Researcher: The target is a cupin type-2 domain-containing protein from Hoyosella, possibly just one domain of it: MNSHYSAPGDGIALDTFDGIHVVKASAATTGGAYELFEVDVRPGPLVPLHTSPWGATAYVLEGTITFVSETVQHTLTRGASITITPGTPYTWNAAAPGARILAFTTGDGAGSFFADIARLPRDRTMDETMSVMAEIAHRHGVSVGTSPQSAIG

The starting design is a 90-residue minibinder: SKFTFDEMDEIIAEFLREVLGFKDVSEEKIATAVGLIHIFLFYLGFVSREEAFELMRLMGKFYSDEVREIVEKFDEEAYEKFLKYVEEKQ

The two are predicted to dock like this:
Amino acid sequence: MNSHYSAPGDGIALDTFDGIHVVKASAATTGGAYELFEVDVRPGPLVPLHTSPWGATAYVLEGTITFVSETVQHTLTRGASITITPGTPYTWNAAAPGARILAFTTGDGAGSFFADIARLPRDRTMDETMSVMAEIAHRHGVSVGTSPQSAIG
Amino acid sequence: SKFTFDEMDEIIAEFLREVLGFKDVSEEKIATAVGLIHIFLFYLGFVSREEAFELMRLMGKFYSDEVREIVEKFDEEAYEKFLKYVEEKQ
């Protein structure tokens, strides 16, 4: 078998609080080279500022995404894309009623991170949830709260 | 606190209206400010309190003047009042 077909809507759905990541191409399918997700992004404020050890490109299928990296802000609508390199601090949000995007990530790390977040119970206290999220972030090399102005001056 | 992540949104909104006096602010702007303060509480699991305030104010710059004013009013004194407010609700 030299190809892998994924029908519309097919794939494991990973609810990561900020949206639902449907796996369209897994690391297992691509030999660890990349992953592809279709994401239904919930509307809300800018997500926590963070870095990831993988590169990513988001391509907007529907709706409006505000993307912020360092001091640069972009408004992305249908057909627009944004690419970040590993370790670049960024944040984003979707305007009401939400957005739909394709997310492409390099390597094999993003899907396992999303899967760990998706398994979090939703009926735990805030303190318990924050503690587990911090552990998950650490395990996957994701930094939260990195300042965009952190250059040594 | 014994409150879930989702329950905290309602508590923050009530605190902004009843304790900090933001009763004449639109529902949309209150919800946005609540989201920013919720994320501030999340940052406290990763960075120092001082850094969490700096991050919240930085993110507030991407919103309307009214939202930014609410976020700026949520300073260290307001946060200490908030902690007592939450404790009283448990």
């Amino acid at each position: 078998m030299n190809s892998h077909y994924s029908a519309p809507g097919d794939g494991i759905a990973l609810d990561t609080f900020d949206g639902i990541h449907v796996v369209k191409a897994s690391a297992a399918t691509t030999g660890g080279a990349y992953e592809l997700f279709e994401v239904d992004v919930r509307p809300g404020p800018l997500v926590p500022l963070h870095t990831s050890p993988w590169g990513a490109t988001a391509y907007v299928l529907e709706g409006t995404i505000t993307f912020v990296s360092e001091t640069v802000q972009h408004t992305l609508t249908r057909g627009a894309s944004i690419t970040i390199t590993p370790g670049t601090p960024y944040t984003w949000n979707a305007a009401a009623p939400g957005a739909r995007i394709l997310a492409f990530t390099t390597g094999d790390g993003a899907g396992s991170f999303f899967a760990d977040i998706a398994r979090l119970p939703r009926d735990r206290t805030m303190d318990e949830t924050m503690s587990v999220m911090a552990e998950i972030a650490h395990r996957h090399g994701v930094s939260v709260g990195t300042s965009p102005q952190s250059a040594i001056g | 606190s014994k409150f879930t992540f989702d329950e905290m949104d309602e508590i923050i909104a009530e605190f902004l209206r009843e304790v900090l006096g933001f009763k004449d602010v639109s529902e949309e702007k209150i919800a946005t400010a609540v989201g920013l303060i919720h994320i501030f509480l999340f940052y406290l699991g990763f960075v120092s309190r001082e850094e969490a305030f700096e991050l919240m104010r930085l993110m507030g710059k991407f919103y309307s003047d009214e939202v930014r004013e609410i976020v700026e009013k949520f300073d260290e004194e307001a946060y200490e009042k908030f902690l007592k407010y939450v404790e009283e609700k448990q």

What does the site look like?

Modeller: All structures and binding effects here are predictions, not measurements. The target offers a largely nonpolar helical patch around M126, M130, M133 and A134, beside loops carrying L46 to L49, V144 and G145. The binder's F3 makes a backbone hydrogen bond with M126, while its F5, M8 and L41 pack against that residue. Binder helix 2 lays F42, Y43 and F46 across the middle of the site, and M59, F62 and Y63, in and just after helix 3, gather around target L46.

Researcher: Taking that as the working design, what does F42L+V47L+L58Y+Y63R do?

Modeller: The modelled interaction gets much weaker, with no reliable placement of the binder. Originally F42 lies against target P48, M130, M133 and V144, binder V47 against G145, and L58 against P148, while Y63 hydrogen bonds to the backbone of target L46. Losing two interface rings may be costly, but the four changes cannot be separated. The starting design stays.

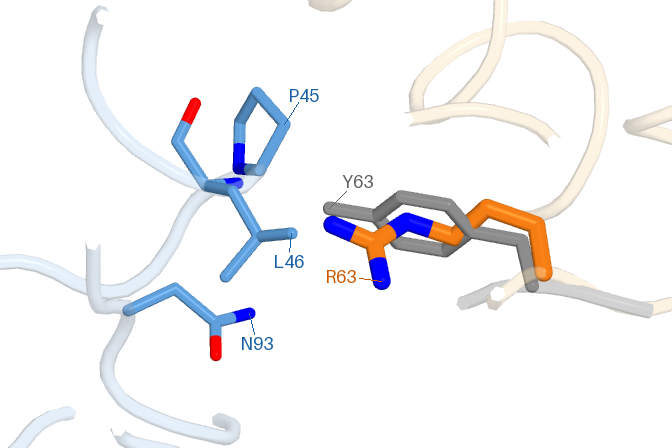
Y63R near target P45, L46 and N93, with the variant overlaid on the earlier pose, the old side chain gray, the new one orange and target residues blue. Throughout, dashed lines are the polar contacts of just the one model drawn; only those that persist from model to model count as bonds in the text.

Researcher: And L55F, in helix 3?

Modeller: It greatly weakens the modelled interaction, and again the pose is uncertain. L55 rests on target G145. Since glycine has no side chain, this is packing directly against backbone, which may accommodate leucine more easily than a rigid ring. L55 stays.

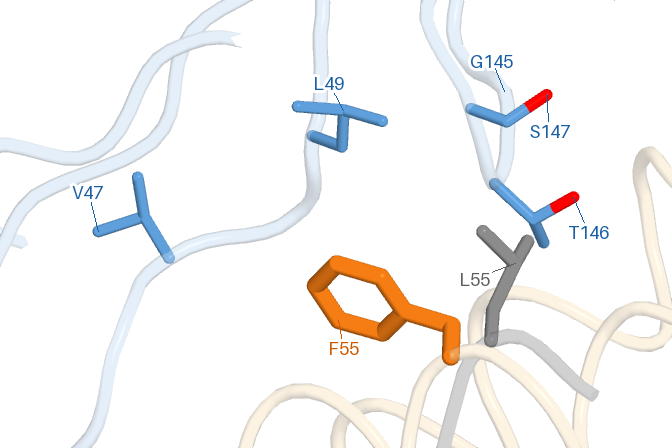
L55F with target V47, L49, G145, T146 and S147.

Researcher: What about S1Y, at the binder's N-terminus?

Modeller: The modelled interaction gets weaker. Both serine and tyrosine make a backbone hydrogen bond to target D127, and the ring finds no additional partner. The contacts do not account for the loss, and the change is dropped.

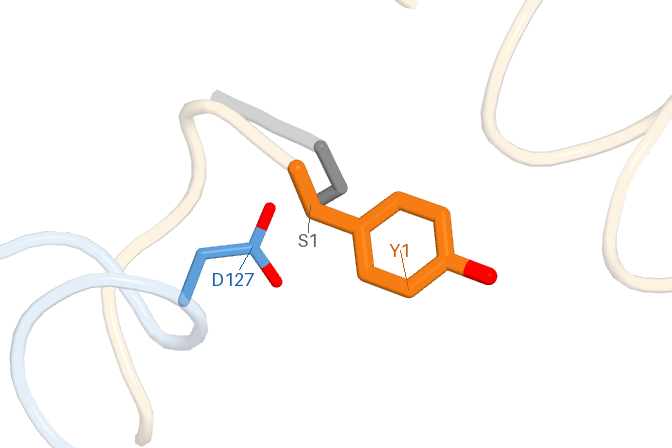
S1Y beside target D127.

Researcher: How does H38F fare, in helix 2?

Modeller: The modelled interaction becomes much stronger. Histidine only grazes target M126, whereas phenylalanine packs against both M126 and M130. Binder L41 also reaches M130, though M59 loses target T91. Methionine's flexible, sulfur-containing side chain fits well against aromatic rings, so replacing a polar ring with a nonpolar one probably completes a hydrophobic cluster. H38F enters the working design.

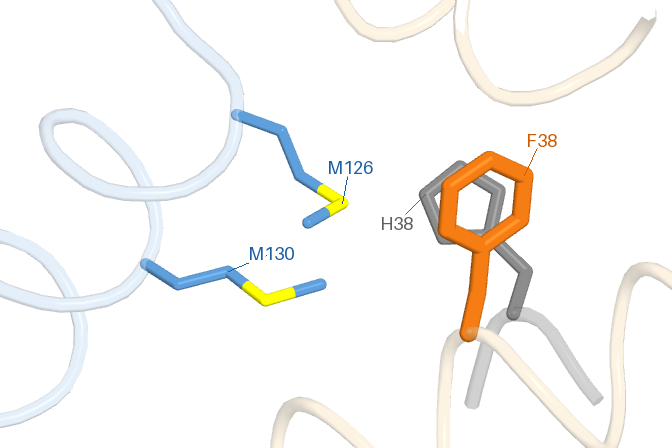
H38F with target M126 and M130.

Researcher: From there, what does M59Q do in helix 3?

Modeller: The modelled interaction stays about the same. Methionine packs on target L46. Glutamine keeps that contact and adds hydrogen bonds to the backbone of target L46 and V47. An amide must give up bonds to water to make these, which may cancel the benefit. The working design keeps M59.

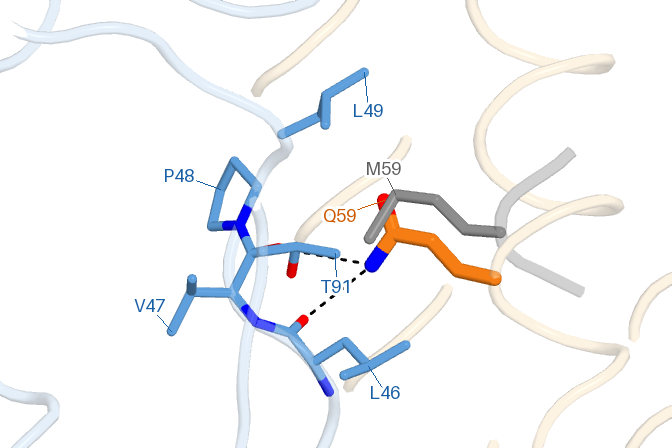
M59Q with target L46, V47, P48, L49 and T91.

Researcher: Y43F removes just a hydroxyl from helix 2. What follows?

Modeller: A much weaker modelled interaction. Y43 packs on target P48, V144 and G145 and hydrogen bonds to the backbone of L49. Phenylalanine retains V144 and G145 but loses the bond and P48. Nearby, binder I39 leaves target V47, while F42 gains A134 and M59 gains P48. The hydroxyl seems to fix the ring in place between the two target loops. Y43 is kept.

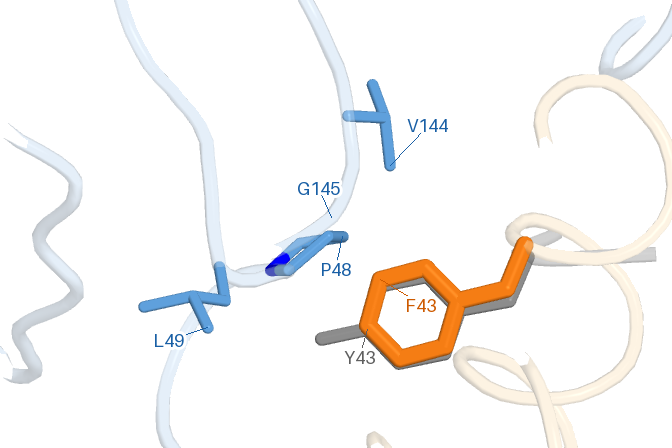
Y43F with target P48, L49, V144 and G145.

Researcher: One helical turn along, what happens with F46L?

Modeller: The modelled interaction weakens sharply. In the working design, binder F46 covers target A134, A137 and V144. Leucine holds A134 and V144 but no longer reaches A137, and binder F42 picks up A134. Small alanines leave a shallow surface that a broad ring may cover better. The change is set aside.

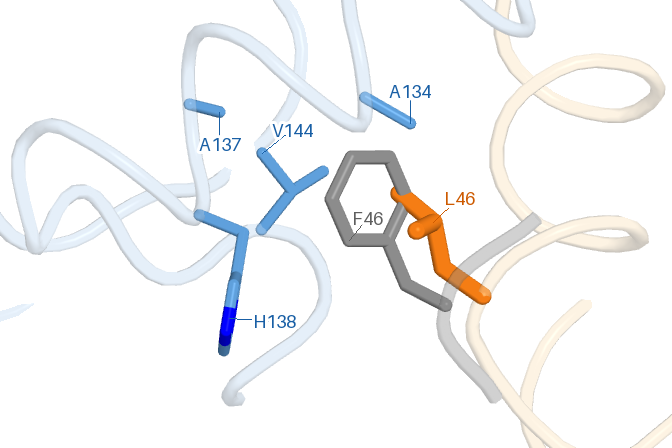
F46L with target A134, A137, H138 and V144.

Researcher: And F46Y, which keeps the ring?

Modeller: That also makes the modelled interaction much weaker. Tyrosine packs on target A134 and V144 but loses A137, while binder M59 regains target T91. The hydroxyl makes no hydrogen bond to the target and may displace the ring, so being aromatic is not enough. F46 stays.

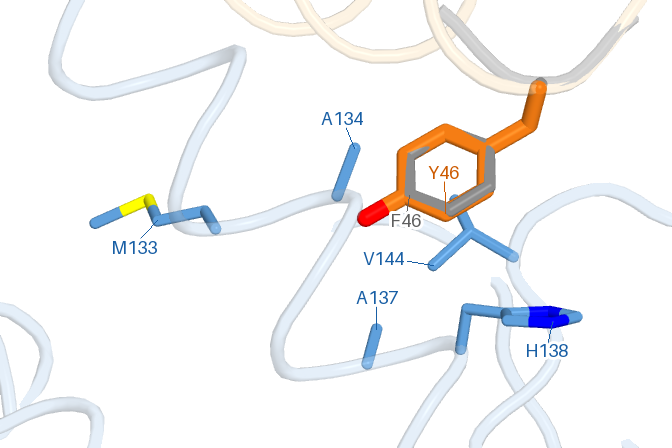
F46Y with target M133, A134, A137, H138 and V144.

Researcher: What about a charge there, F46R?

Modeller: The modelled interaction is far weaker. Arginine only brushes target A134, and the losses spread: binder L41 leaves M130, F42 leaves M133, and L55 leaves G145. A charged group with no partner on this nonpolar patch probably disturbs how the binder sits. It is not carried forward.

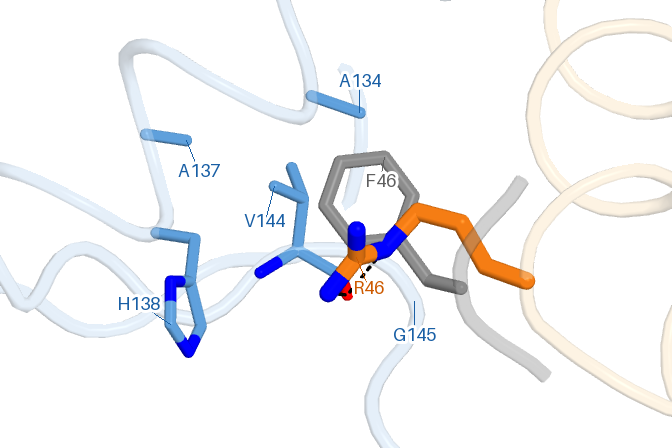
F46R with target A134, A137, H138, V144 and G145.

Researcher: And the smaller F46V?

Modeller: The modelled interaction gets weaker, though less so than with the other three. Valine makes only glancing contact with target A134 and V144, and binder F42 gains A134. All four replacements lose A137, but the contacts do not explain why valine costs less than leucine. The working design still has F46.

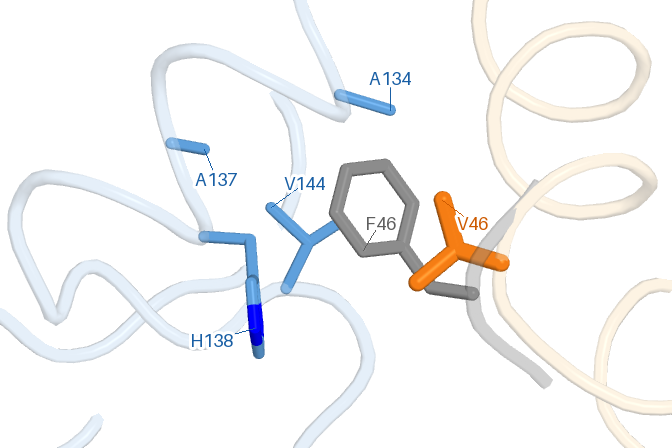
F46V with target A134, A137, H138 and V144.

Researcher: What comes of F38M+F42W+E51V+Y63W?

Modeller: The modelled interaction gets much weaker, and no dependable pose emerges. The changes remove the F38 ring from target M126 and M130, enlarge the central F42, and replace Y63, which packs on target P45 and L46 and bonds to the L46 backbone. Binder E51 has no stable target contact to begin with. No single change can be blamed, and none is kept.

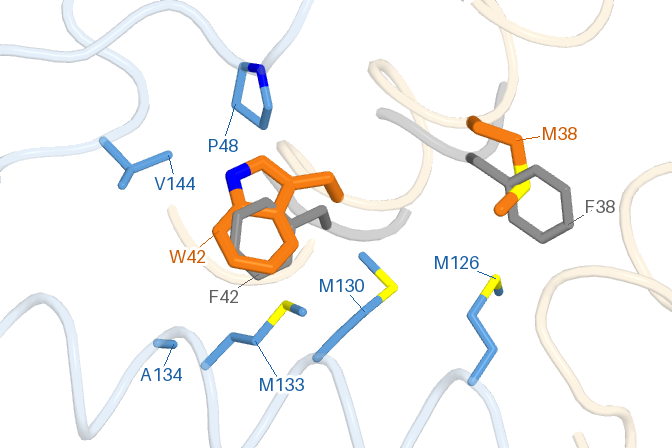
F42W and F38M with target P48, M126, M130, M133, A134 and V144.

Researcher: Back at the N-terminus, what does S1R do?

Modeller: It weakens the modelled interaction. Serine's backbone hydrogen bond to target D127 disappears, and arginine settles on no target residue. One might expect a salt bridge with that aspartate, but a long side chain on a free terminus may be too mobile to hold one. S1 remains.

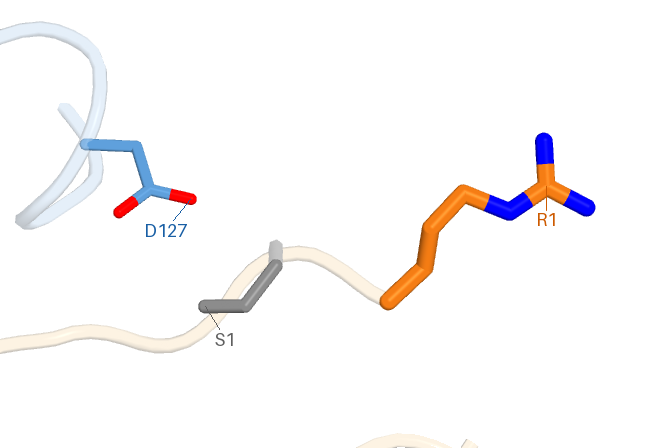
S1R beside target D127.

Researcher: And T4N, in the same loop?

Modeller: The modelled interaction drops a long way. Threonine and asparagine both just skim target R124, T125 and M126, so the contacts offer no explanation. Threonine just before a helix often caps it, and here it might help position F3 and F5, but asparagine can cap helices too, so that is only a guess. T4 stays.

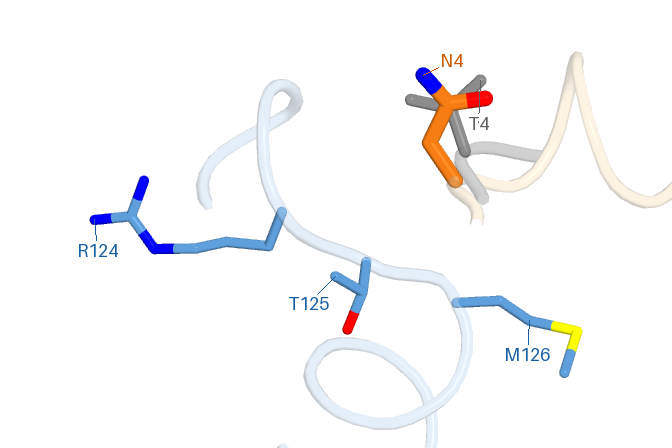
T4N with target R124, T125 and M126.

Researcher: What does G45K do in helix 2?

Modeller: The modelled interaction gets stronger. Glycine has no lasting contact with the target, whereas lysine packs on target M130 and hydrogen bonds to S131. Its hydrocarbon stem and charged tip suit a spot where nonpolar surface meets polar, and replacing glycine may also steady the helix. G45K joins H38F in the working design.

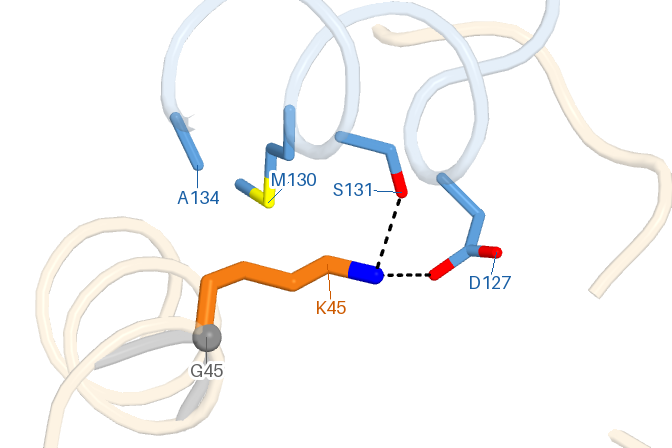
G45K with target D127, M130, S131 and A134.

Researcher: How does S1E+F3L+Y43L+Y63F compare with that?

Modeller: Its modelled interaction is much weaker. E1 makes a backbone hydrogen bond to target T125, where serine now has only light contact, and L3 preserves the backbone bond with M126. But binder L43 loses P48 and the bond to L49, and hardly reaches V144 and G145. F63 still packs on target L46 without bonding to it. Losing the tyrosine hydroxyls is a plausible cause, consistent with Y43F, although this step isolates nothing. The set is discarded.

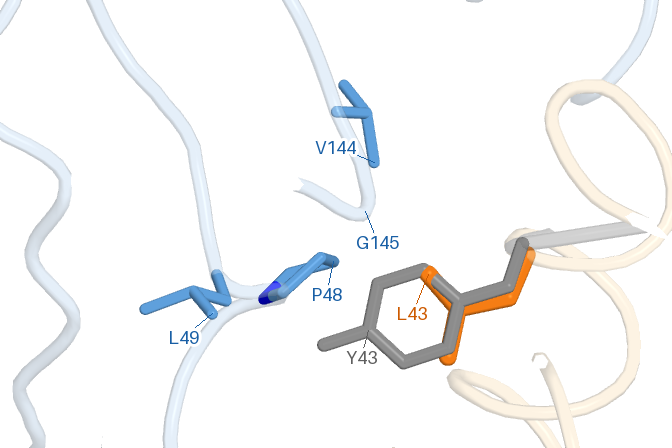
Y43L with target P48, L49, V144 and G145.

Researcher: And F42W+F46A+L55F+F62I?

Modeller: Here too the modelled interaction weakens greatly. W42 keeps the phenylalanine's contacts and adds target A134, and binder L36 gains P45. However, A46 is left with only a slight touch on V144, F55 leaves G145, and I62 holds target L46 but loses V68. The binder's Y43 also loses V144, K45 its bond to S131, and Y63 its packing on L46. The larger ring does not appear to make up for such widespread loosening, and the working design is unchanged.

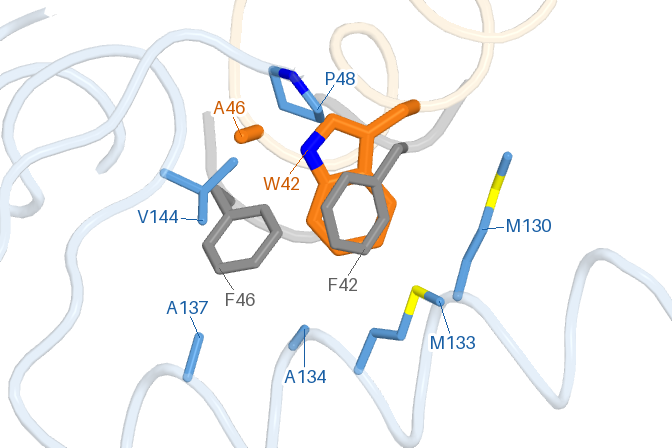
F42W and F46A with target P48, M130, M133, A134, A137 and V144.

Researcher: What about A13S+F46V+L58F+M59Q?

Modeller: The modelled interaction gets stronger. Position 13, in helix 1, stays off the target. Binder V46 keeps only V144, while F42 extends to A134. F58 packs on target L49, where leucine has no consistent contact in the working design, and Q59 adds a hydrogen bond to the backbone of target L46 while still packing on it.

Before G45K, F46V alone weakens the modelled interaction and M59Q alone is neutral. That makes the new ring at 58 a tempting explanation, but it is never tested alone, and the changes may depend on each other. All four enter the working design.

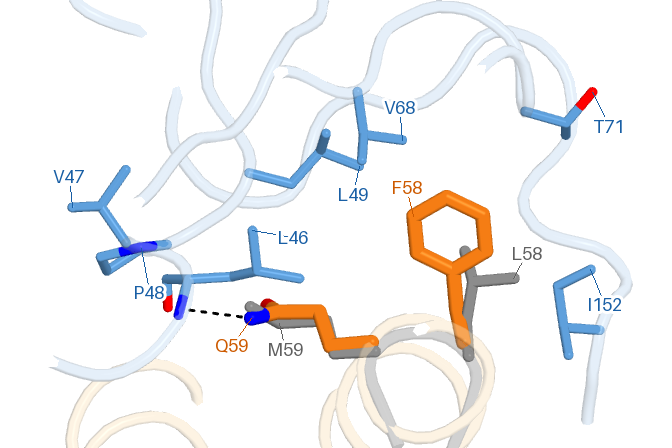
M59Q and L58F with target L46, V47, P48, L49, V68, T71 and I152.

Researcher: And F62Y, in helix 3?

Modeller: The modelled interaction is essentially unchanged. Either ring packs on target L46, V68 and Q73, and binder V46 gains A134 in the variant. The hydroxyl makes no hydrogen bond to the target and seems merely tolerated. F62 stays.

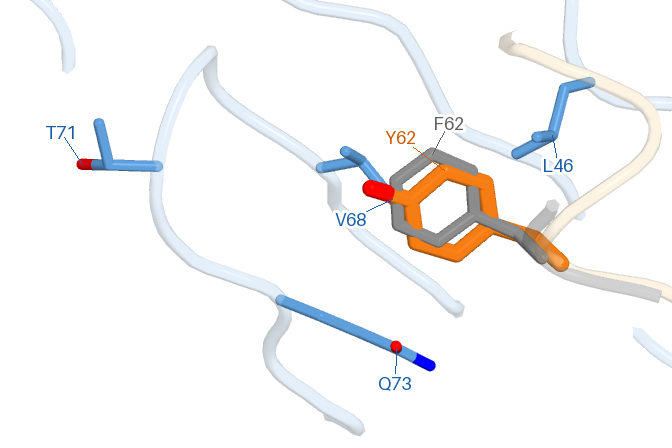
F62Y with target L46, V68, T71 and Q73.

Researcher: Which design comes out best overall?

Modeller: The one carrying A13S+H38F+G45K+F46V+L58F+M59Q. Its modelled interaction is much stronger than the starting design's, its interface is confidently predicted, and its K45 also forms a salt bridge with target D127.

Its sequence is: SKFTFDEMDEIISEFLREVLGFKDVSEEKIATAVGLIFIFLFYLKVVSREEAFELMRFQGKFYSDEVREIVEKFDEEAYEKFLKYVEEKQ

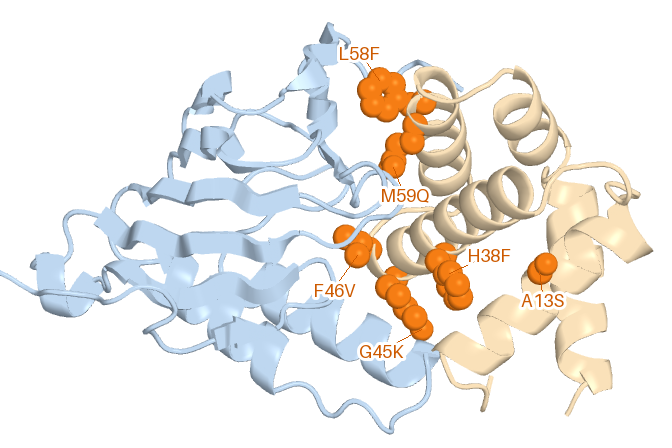
The whole final complex, with the target pale blue, the binder pale orange and side chains that differ from the start as orange spheres.

Researcher: So what does this target want from a binder?

Modeller: The predictions favor nonpolar cover for the target's methionines, from the binder's F5, M8, F38, L41 and F42, with F42 bridging to P48 and V144 and the F3 backbone bonded to M126. At the edge of that patch, they favor lysine at 45, reaching target D127 and S131.

Along the target loops, they favor side chains that both pack and hydrogen bond to backbone, most clearly Y43 with L49. Y63 and Q59 do the same with target L46, though Y63 is never changed alone and Q59 is neutral by itself. Leucine suits 55, either phenylalanine or tyrosine suits 62, and F58 on target L49 belongs to the best combination. Position 46 prefers phenylalanine among single changes, with valine succeeding only alongside others.

The predictions argue against removing the Y43 hydroxyl, putting phenylalanine at 55, using leucine, tyrosine or arginine at 46, placing tyrosine or arginine at 1, and replacing T4 with asparagine, however lightly that position touches the target.